Notes on a computed minibinder for a tetratricopeptide repeat protein

The target is a tetratricopeptide repeat protein from Alloprevotella tannerae.

Target sequence: MRELGDLHSGLLGEQGNIQTAWQWYERAAAAGDAAAQNRLGILCENGMGRPRDFAAAAHWYELAAASGETLARFNLALLLSTGRGLQQDGERALQLLAEVAATGDGMGDYYMAELLEKGRGVARDLPAAIRHYEAARAKGVDEAVYALGRLYFAEGQFTVARPYLEAALGLGGNLTRQADRLLQQMPPTD

Starting binder, 65 residues: SIEELEEFEDDIDLDDLDNDEDSFDAFIDELQEVFESSGDVSDEAIDVFLEIARMVRRHMIDNND

Here is the predicted structure of the unmutated complex.
Amino acid sequence: MRELGDLHSGLLGEQGNIQTAWQWYERAAAAGDAAAQNRLGILCENGMGRPRDFAAAAHWYELAAASGETLARFNLALLLSTGRGLQQDGERALQLLAEVAATGDGMGDYYMAELLEKGRGVARDLPAAIRHYEAARAKGVDEAVYALGRLYFAEGQFTVARPYLEAALGLGGNLTRQADRLLQQMPPTD
Amino acid sequence: SIEELEEFEDDIDLDDLDNDEDSFDAFIDELQEVFESSGDVSDEAIDVFLEIARMVRRHMIDNND
Repeated sequence: MRELGDLHSGLLGEQGNIQTAWQWYERAAAAGDAAAQNRLGILCENGMGRPRDFAAAAHWYELAAASGETLARFNLALLLSTGRGLQQDGERALQLLAEVAATGDGMGDYYMAELLEKGRGVARDLPAAIRHYEAARAKGVDEAVYALGRLYFAEGQFTVARPYLEAALGLGGNLTRQADRLLQQMPPTD
Repeated sequence: SIEELEEFEDDIDLDDLDNDEDSFDAFIDELQEVFESSGDVSDEAIDVFLEIARMVRRHMIDNND
């Protein structure tokens, strides 16, 4: 499927990449390829190359999730939690994320924690959010280290937040930059 | 190349993005220009392109509450 996509991009010039992605993923998705269905969902959700369409994104994510595509379960859960393209259903979102977590994928725990921390379509529950962030961290999800630091910082628990934010400084990229910003805003130690 | 996308990702300051759909659309336009100029449509490059968009969307949802 991809050989012609590479050639078309080189021949079609500046705007050929996104149109090539659409052409290839539409064909593969029509053939039942769950990864391609998920990629079309992302393209639809974010308006990449065509106008944003949350309902179409939800449709593609539903198909991919039904085929067992773990990333589509995550993406569908996000749409459910915010009510974009389909009716808001935080309980269904948590169920999908729990299924992901049950496979050992700590991103399921991480997203469950975020839903509970923010109260997206479910009641806000900080103790449960912390437990799920810790579960995600135990499974190697580096984002959970920063999330715990940010959560304690937002609650004004700076002594508890500091070691998490200091650990996040070593994680790289945006996690390091965000952790450093929060550390700069904290009261001095001693 | 995929490196152009990765450099673009490293330069994103998520705290500077306004939390509205017009700001997201402007970001997506900029990301798409980088993707097109990269000349790379491998599955790896497409996955980086899609992940950057998903990361930013994720951040904006988190700050909408």

Structures and binding outcomes alike in these notes are computed, not measured, so whether any of these proteins really binds is unknown.

1. The first mutant carries R57D, in the binder's helix 3. Predicted binding is about the same as for the starting design, which remains the running best. Arg57 sits near the target's Arg52 and Arg84, where like charges face each other. Asp57 instead forms a salt bridge with Arg84. However, the pose shifts, and binder Glu21 loses its own salt bridges with both arginines. A plausible reading is that the new acid replaces existing charge pairing rather than adding to it.

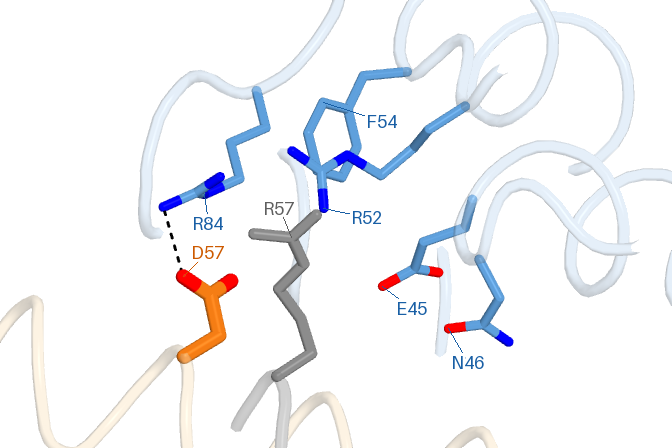
Close-up of R57D with the target's Glu45, Asn46, Arg52, Phe54 and Arg84; the old side chain is gray, the new one orange and the target's residues blue. The close-ups each come from a single predicted structure, whose polar contacts are dashed; a bond that most other predictions lack is treated as absent in the text.

2. E36Y/R58K changes helix 2 and helix 3 together. This mutant is a far poorer predicted binder than the running best, and neither substitution is kept. Glu36 lies along the target's Gln15, Gly16 and Asn17, and its side chain hydrogen-bonds to the backbone of Gly16, Asn17 and Ile18. Arg58 rests on the target's Leu78 and Tyr111. The model gives no trustworthy placement for the mutant, so there are no new contacts to compare. Tyrosine lacks glutamate's negative charge, which may matter at position 36, but the pair cannot be separated.

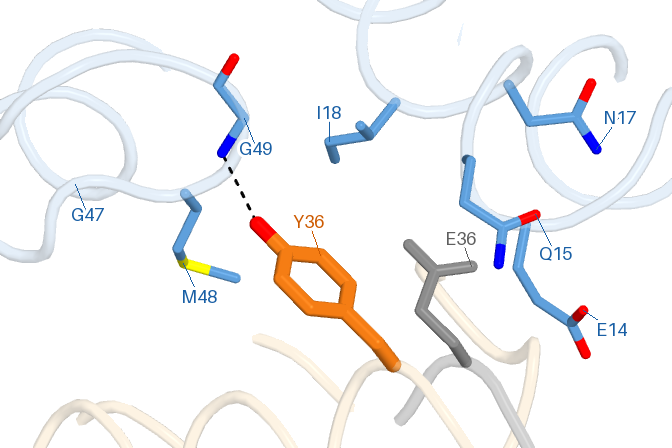
Close-up of E36Y, with target residues including Gln15, Asn17, Ile18 and Met48.

3. R57D/R58Q alters two neighbors in helix 3. The pair is predicted to destabilize the complex relative to the running best, which stays as it was. Asp57 again gains a salt bridge with the target's Arg84. Gln58 keeps contact with Tyr111 and adds a hydrogen bond to Glu114, but it no longer touches Leu78. Since R57D alone leaves the prediction level, suspicion falls on R58Q, at least alongside Asp57. One possible reason is that neutral glutamine gives up arginine's positive charge near the acidic Glu114.

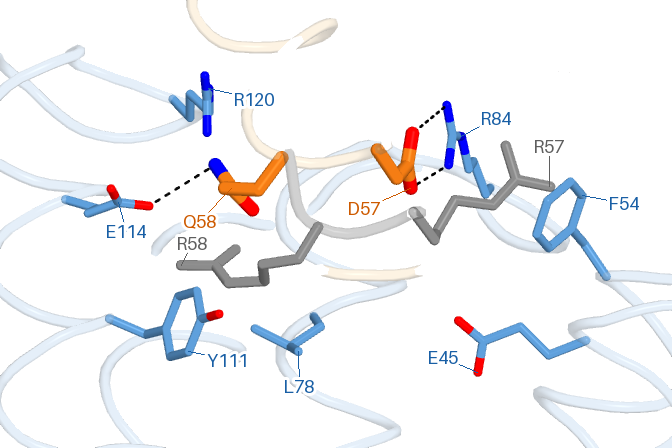
Close-up of R58Q and R57D, with target residues including Leu78, Arg84, Tyr111 and Glu114.

4. D10T/L50V pairs a change in helix 1 with one in helix 3. It scores far below the running best, so both positions revert. Asp10 has no steady contact with the target. Leu50 is well buried against the target's Arg39, Ile42, Leu43 and Met48. Valine is also greasy but smaller, so it may fill that pocket less well. This is only a suggestion: the mutant's pose is too uncertain to read, and D10T is not tested alone.

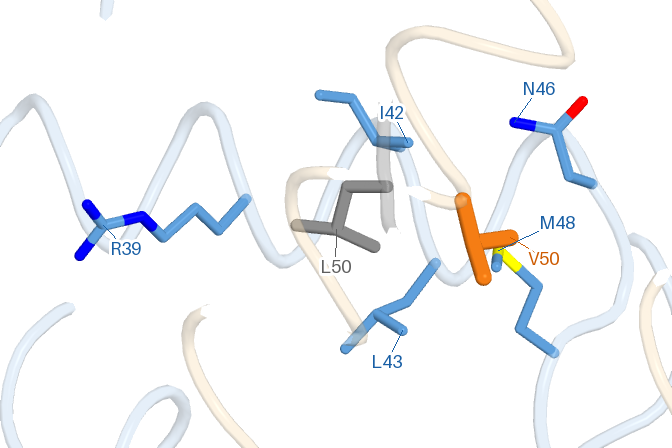
Close-up of L50V, laid onto the earlier design's pose, with the target's Arg39, Ile42, Leu43, Asn46 and Met48.

5. L14M/D65A touches a loop near the start of the chain and the loop at its end. Predicted binding barely moves, and the running best is retained. Leu14 leans on the target's Asn174, while Met14 makes no lasting contact. Asp65 only brushes the target's Lys118 and Arg120, and Ala65 reaches neither. These contacts seem to contribute little here, although two opposing effects could also cancel.

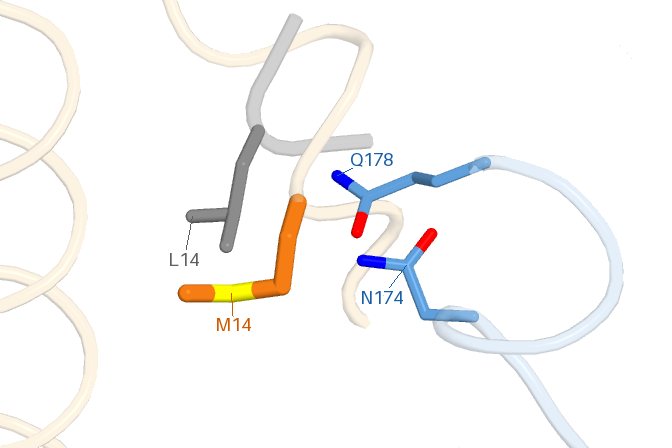
Close-up of L14M, with the target's Asn174 and Gln178.

6. V41P falls in the loop between helices 2 and 3. The mutant is level with the running best, which does not change. Val41 rests against the target's Ser9 and Asn17, whereas Pro41 only grazes Asn17. The lost contact has no visible cost in the prediction, which suggests that valine's side chain is not an important anchor.

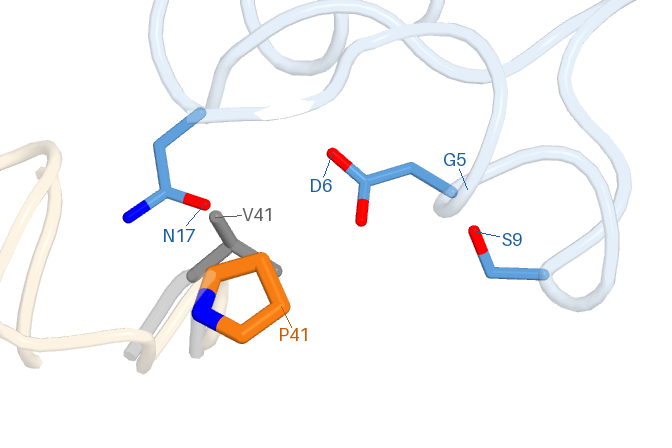
Close-up of V41P, with the target's Gly5, Asp6, Ser9 and Asn17.

7. I12L exchanges one greasy residue for another of the same size in an early loop. It is expected to hurt binding, and isoleucine stays in the running best. The backbone of Ile12 hydrogen-bonds to the target's Arg177, but Leu12 has no steady contact. Elsewhere, binder Asp43 gains contact with target Arg39. The lost hydrogen bond fits the poorer prediction, though the contacts don't show why so mild a substitution would break it.

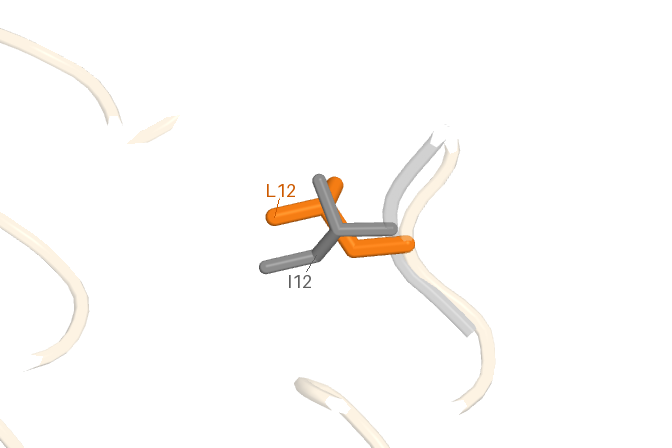
Close-up of I12L, with the old binder laid onto the new pose and no target residue close enough to be drawn.

8. F35W/V41G combines a larger aromatic ring in helix 2 with the smallest residue in the following loop. The mutant is a better predicted binder and becomes the running best, carrying both substitutions forward. Phe35 contacts the target's Asn17 and Ile18, and its backbone hydrogen-bonds to Asn17. Trp35 loses that bond but covers Gly16 as well as Asn17 and Ile18. Gly41 only skims the target's residues 13 to 16. The broader tryptophan surface may help, but the two substitutions arrive together and share the credit.

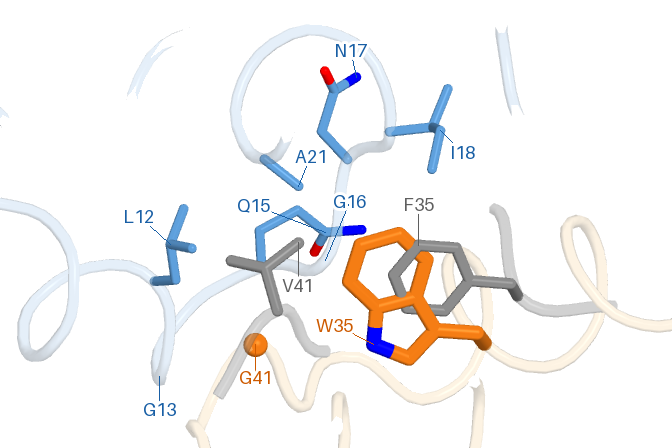
Close-up of V41G and F35W, with target residues including Gln15, Gly16, Asn17, Ile18 and Ala21.

9. R57V puts a small greasy side chain at position 57. The complex is predicted to be strongly destabilized, so Arg57 remains in the running best. Arginine sits near the target's Arg52 and Arg84. Valine escapes that like-charge crowding, yet makes only slight contact with Glu45 and Asn46. Removing the positive charge is evidently not enough in the model; valine may be too short to build a useful contact in its place.

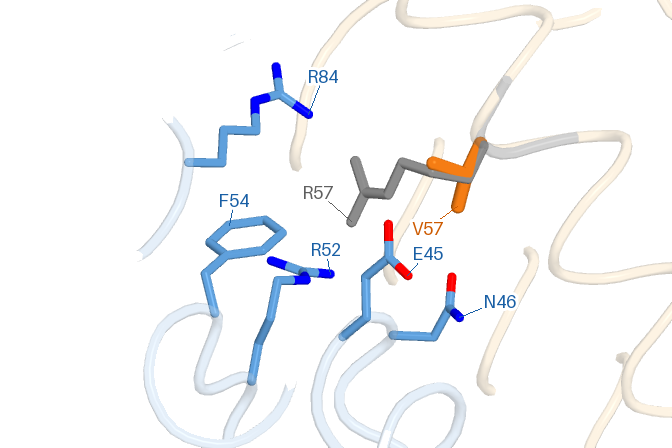
Close-up of R57V, with the target's Glu45, Asn46, Arg52, Phe54 and Arg84.

10. R57D returns, now in the background of Trp35 and Gly41. This time it scores below the running best and is not adopted. Asp57 forms salt bridges with the target's Arg52 and Arg84, but it also sits near Glu45, which has the same charge. Binder Asp25 loses its salt bridge with Arg52, and Ala53 and Arg54 each lose a contact. Competition between binder acids for the same arginines would explain why the new salt bridges bring no gain.

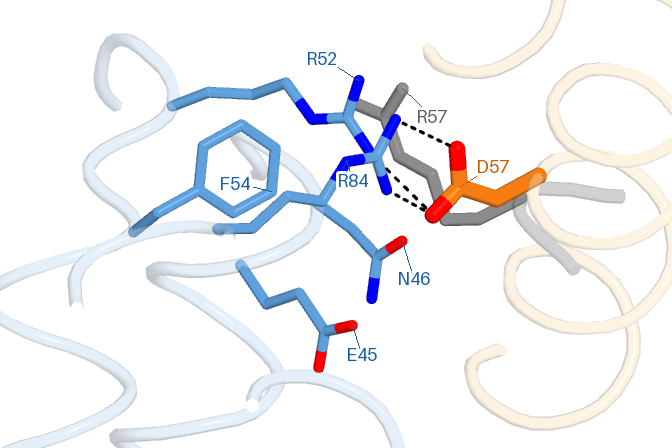
Close-up of R57D in the Trp35 and Gly41 background, with the target's Glu45, Asn46, Arg52, Phe54 and Arg84.

11. Q32V replaces a polar side chain in helix 2 with a greasy one. Predicted binding is stronger, and this mutant becomes the running best. In the preceding design Gln32 touches the target's Ile18. Val32 touches both Ile18 and Met48. Nonpolar valine plausibly suits these two nonpolar neighbors better than glutamine. Binder Glu21 also regains its salt bridge with target Arg84.

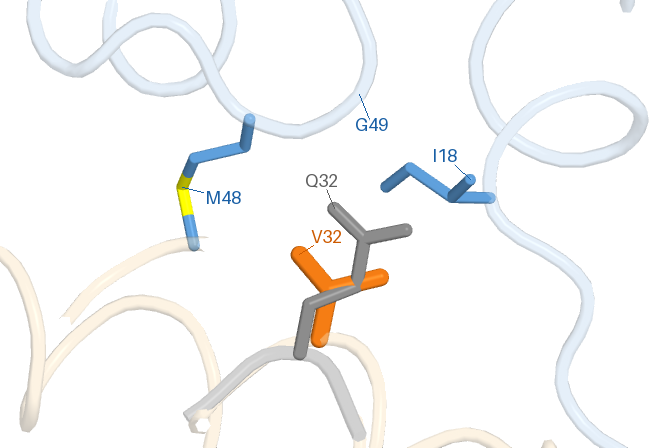
Close-up of Q32V, with the target's Ile18, Met48 and Gly49.

12. R57D is tried once more, now with Val32 present. The mutant is a poorer predicted binder than the running best, which keeps Arg57. The aspartate again pairs with the target's Arg52 and Arg84 and again lies close to Glu45. In exchange, binder Glu21 loses its salt bridges with both arginines, and Asp25 loses its bridge with Arg52. As before, the acid appears to redistribute charge pairing that the binder already has.

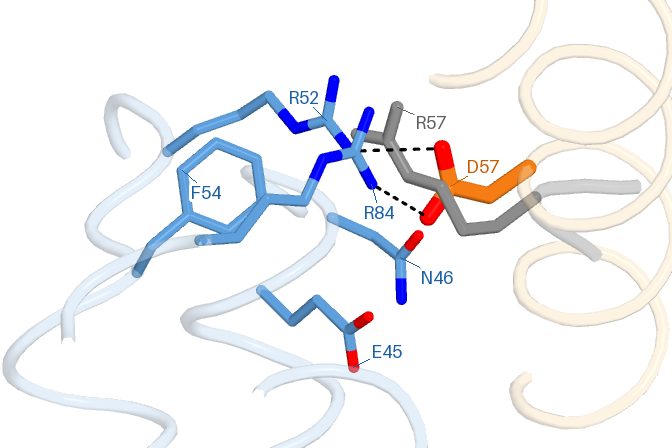
Close-up of R57D in the Val32 background, with the target's Glu45, Asn46, Arg52, Phe54 and Arg84.

13. R57F places an aromatic ring at the same position. It is predicted to stabilize the complex, and Phe57 enters the running best. Where arginine faced like charges, phenylalanine lies against the target's Glu45, Phe54 and Leu78. A large nonpolar ring can plausibly use Phe54 and Leu78 in a way that neither short valine nor charged aspartate does. Nearby, the Arg58 side chain now hydrogen-bonds to the backbone of target Phe74 instead of to Tyr111.

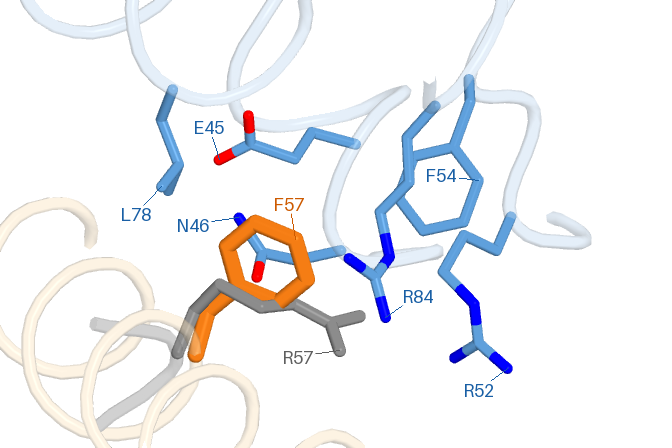
Close-up of R57F, with target residues including Glu45, Phe54, Leu78 and Arg84.

14. G41P/D43E changes the loop before helix 3 and a residue in that helix. Predicted binding is about equal to that of the running best, which carries on unchanged. Gly41 only grazes the target's Gln15 and Gly16, while Pro41 rests on His8. Asp43 and Glu43 both form a salt bridge with target Arg39. Keeping the negative charge probably preserves that pairing, despite glutamate's extra length.

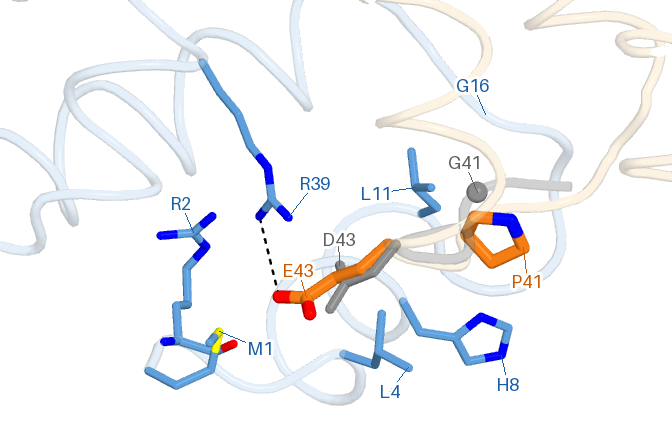
Close-up of D43E and G41P, with target residues including His8, Leu11, Gly16 and Arg39.

15. D40Y introduces a bulky aromatic residue in the same loop. The mutant is expected to bind less well than the running best, and Asp40 is retained. Aspartate scarcely meets the target's Gly16; tyrosine adds no more than a glancing contact with Glu14. Elsewhere, binder Asp13 and Asp43 gain contacts, while Asp15 and Phe49 each lose one. These mixed changes don't explain the result.

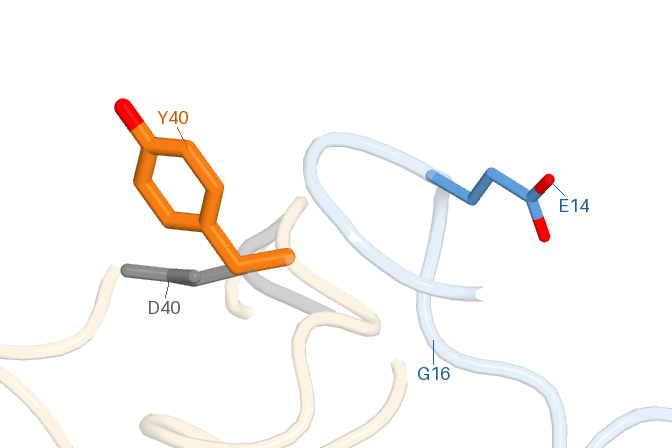
Close-up of D40Y, with the target's Glu14 and Gly16.

16. R54L swaps a long charged side chain in helix 3 for a shorter greasy one. It is predicted to destabilize the complex, so the running best keeps Arg54. Arginine spans the target's Ile42, Leu71 and Asn75 and hydrogen-bonds to Asn75. Leucine holds on to Ile42 alone. Its shorter, nonpolar side chain cannot replace the hydrogen bond, a likely part of the cost.

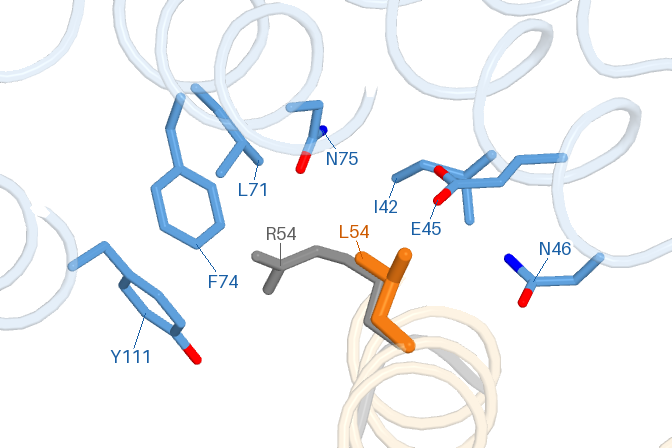
Close-up of R54L, with target residues including Ile42, Leu71, Phe74 and Asn75.

17. D47N removes a negative charge from helix 3 while nearly preserving the side chain's size. The prediction is essentially level with the running best, which stays in place. Asp47 forms a salt bridge with the target's Arg39; Asn47 forms a hydrogen bond to it. That remaining polar contact may be sufficient here, since Asp43 also lies close to Arg39.

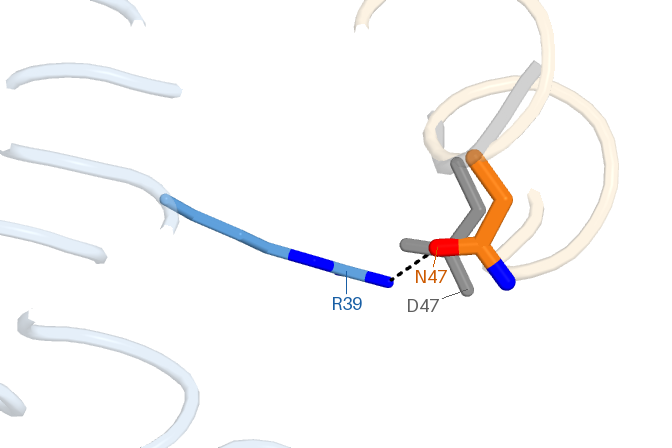
Close-up of D47N, with the target's Arg39.

The overall best is therefore the R57F mutant, which carries Val32, Trp35, Gly41 and Phe57. Its predicted binding is far stronger than that of the starting design.

Final binder: SIEELEEFEDDIDLDDLDNDEDSFDAFIDELVEVWESSGDGSDEAIDVFLEIARMVFRHMIDNND

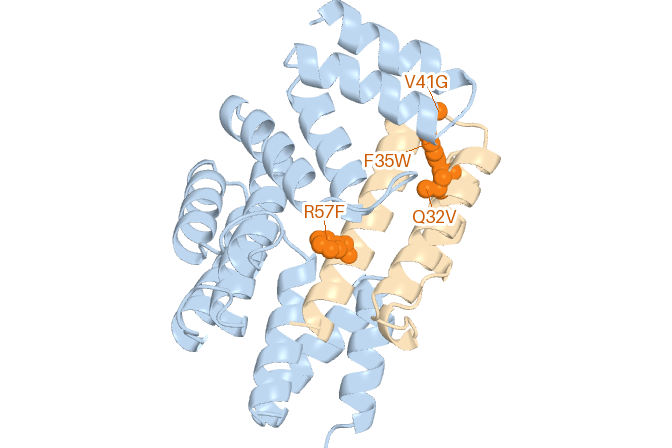
The whole final complex, with the target pale blue, the binder pale orange and the side chains that differ from the start shown as orange spheres.

What this target wants from a binder, as far as the predictions go, is a greasy center with charged edges. Position 57 favors a large aromatic side chain against Phe54 and Leu78; valine and repeated aspartates do not improve it. Position 32 favors a nonpolar side chain facing Ile18 and Met48. Position 35 appears to suit tryptophan, though its gain came together with Gly41. Leu50 fills a largely greasy pocket, and shrinking it looks risky, though that test was confounded.

Around this center, Arg54 should stay long and able to hydrogen-bond. Arg58 also seems worth keeping, with less certainty. Acids at 21 and 25 face Arg52, and Asp13 faces Arg181; these roles rest on contacts, not on substitutions. Near Arg39, position 43 tolerates either acid, and position 47 accepts asparagine. Ile12 is favored over leucine.

Loop position 41 is forgiving, while tyrosine at 40 is best avoided. Above all, the predictions warn against counting a new salt bridge as a gain when the binder's own acids already hold the same arginines.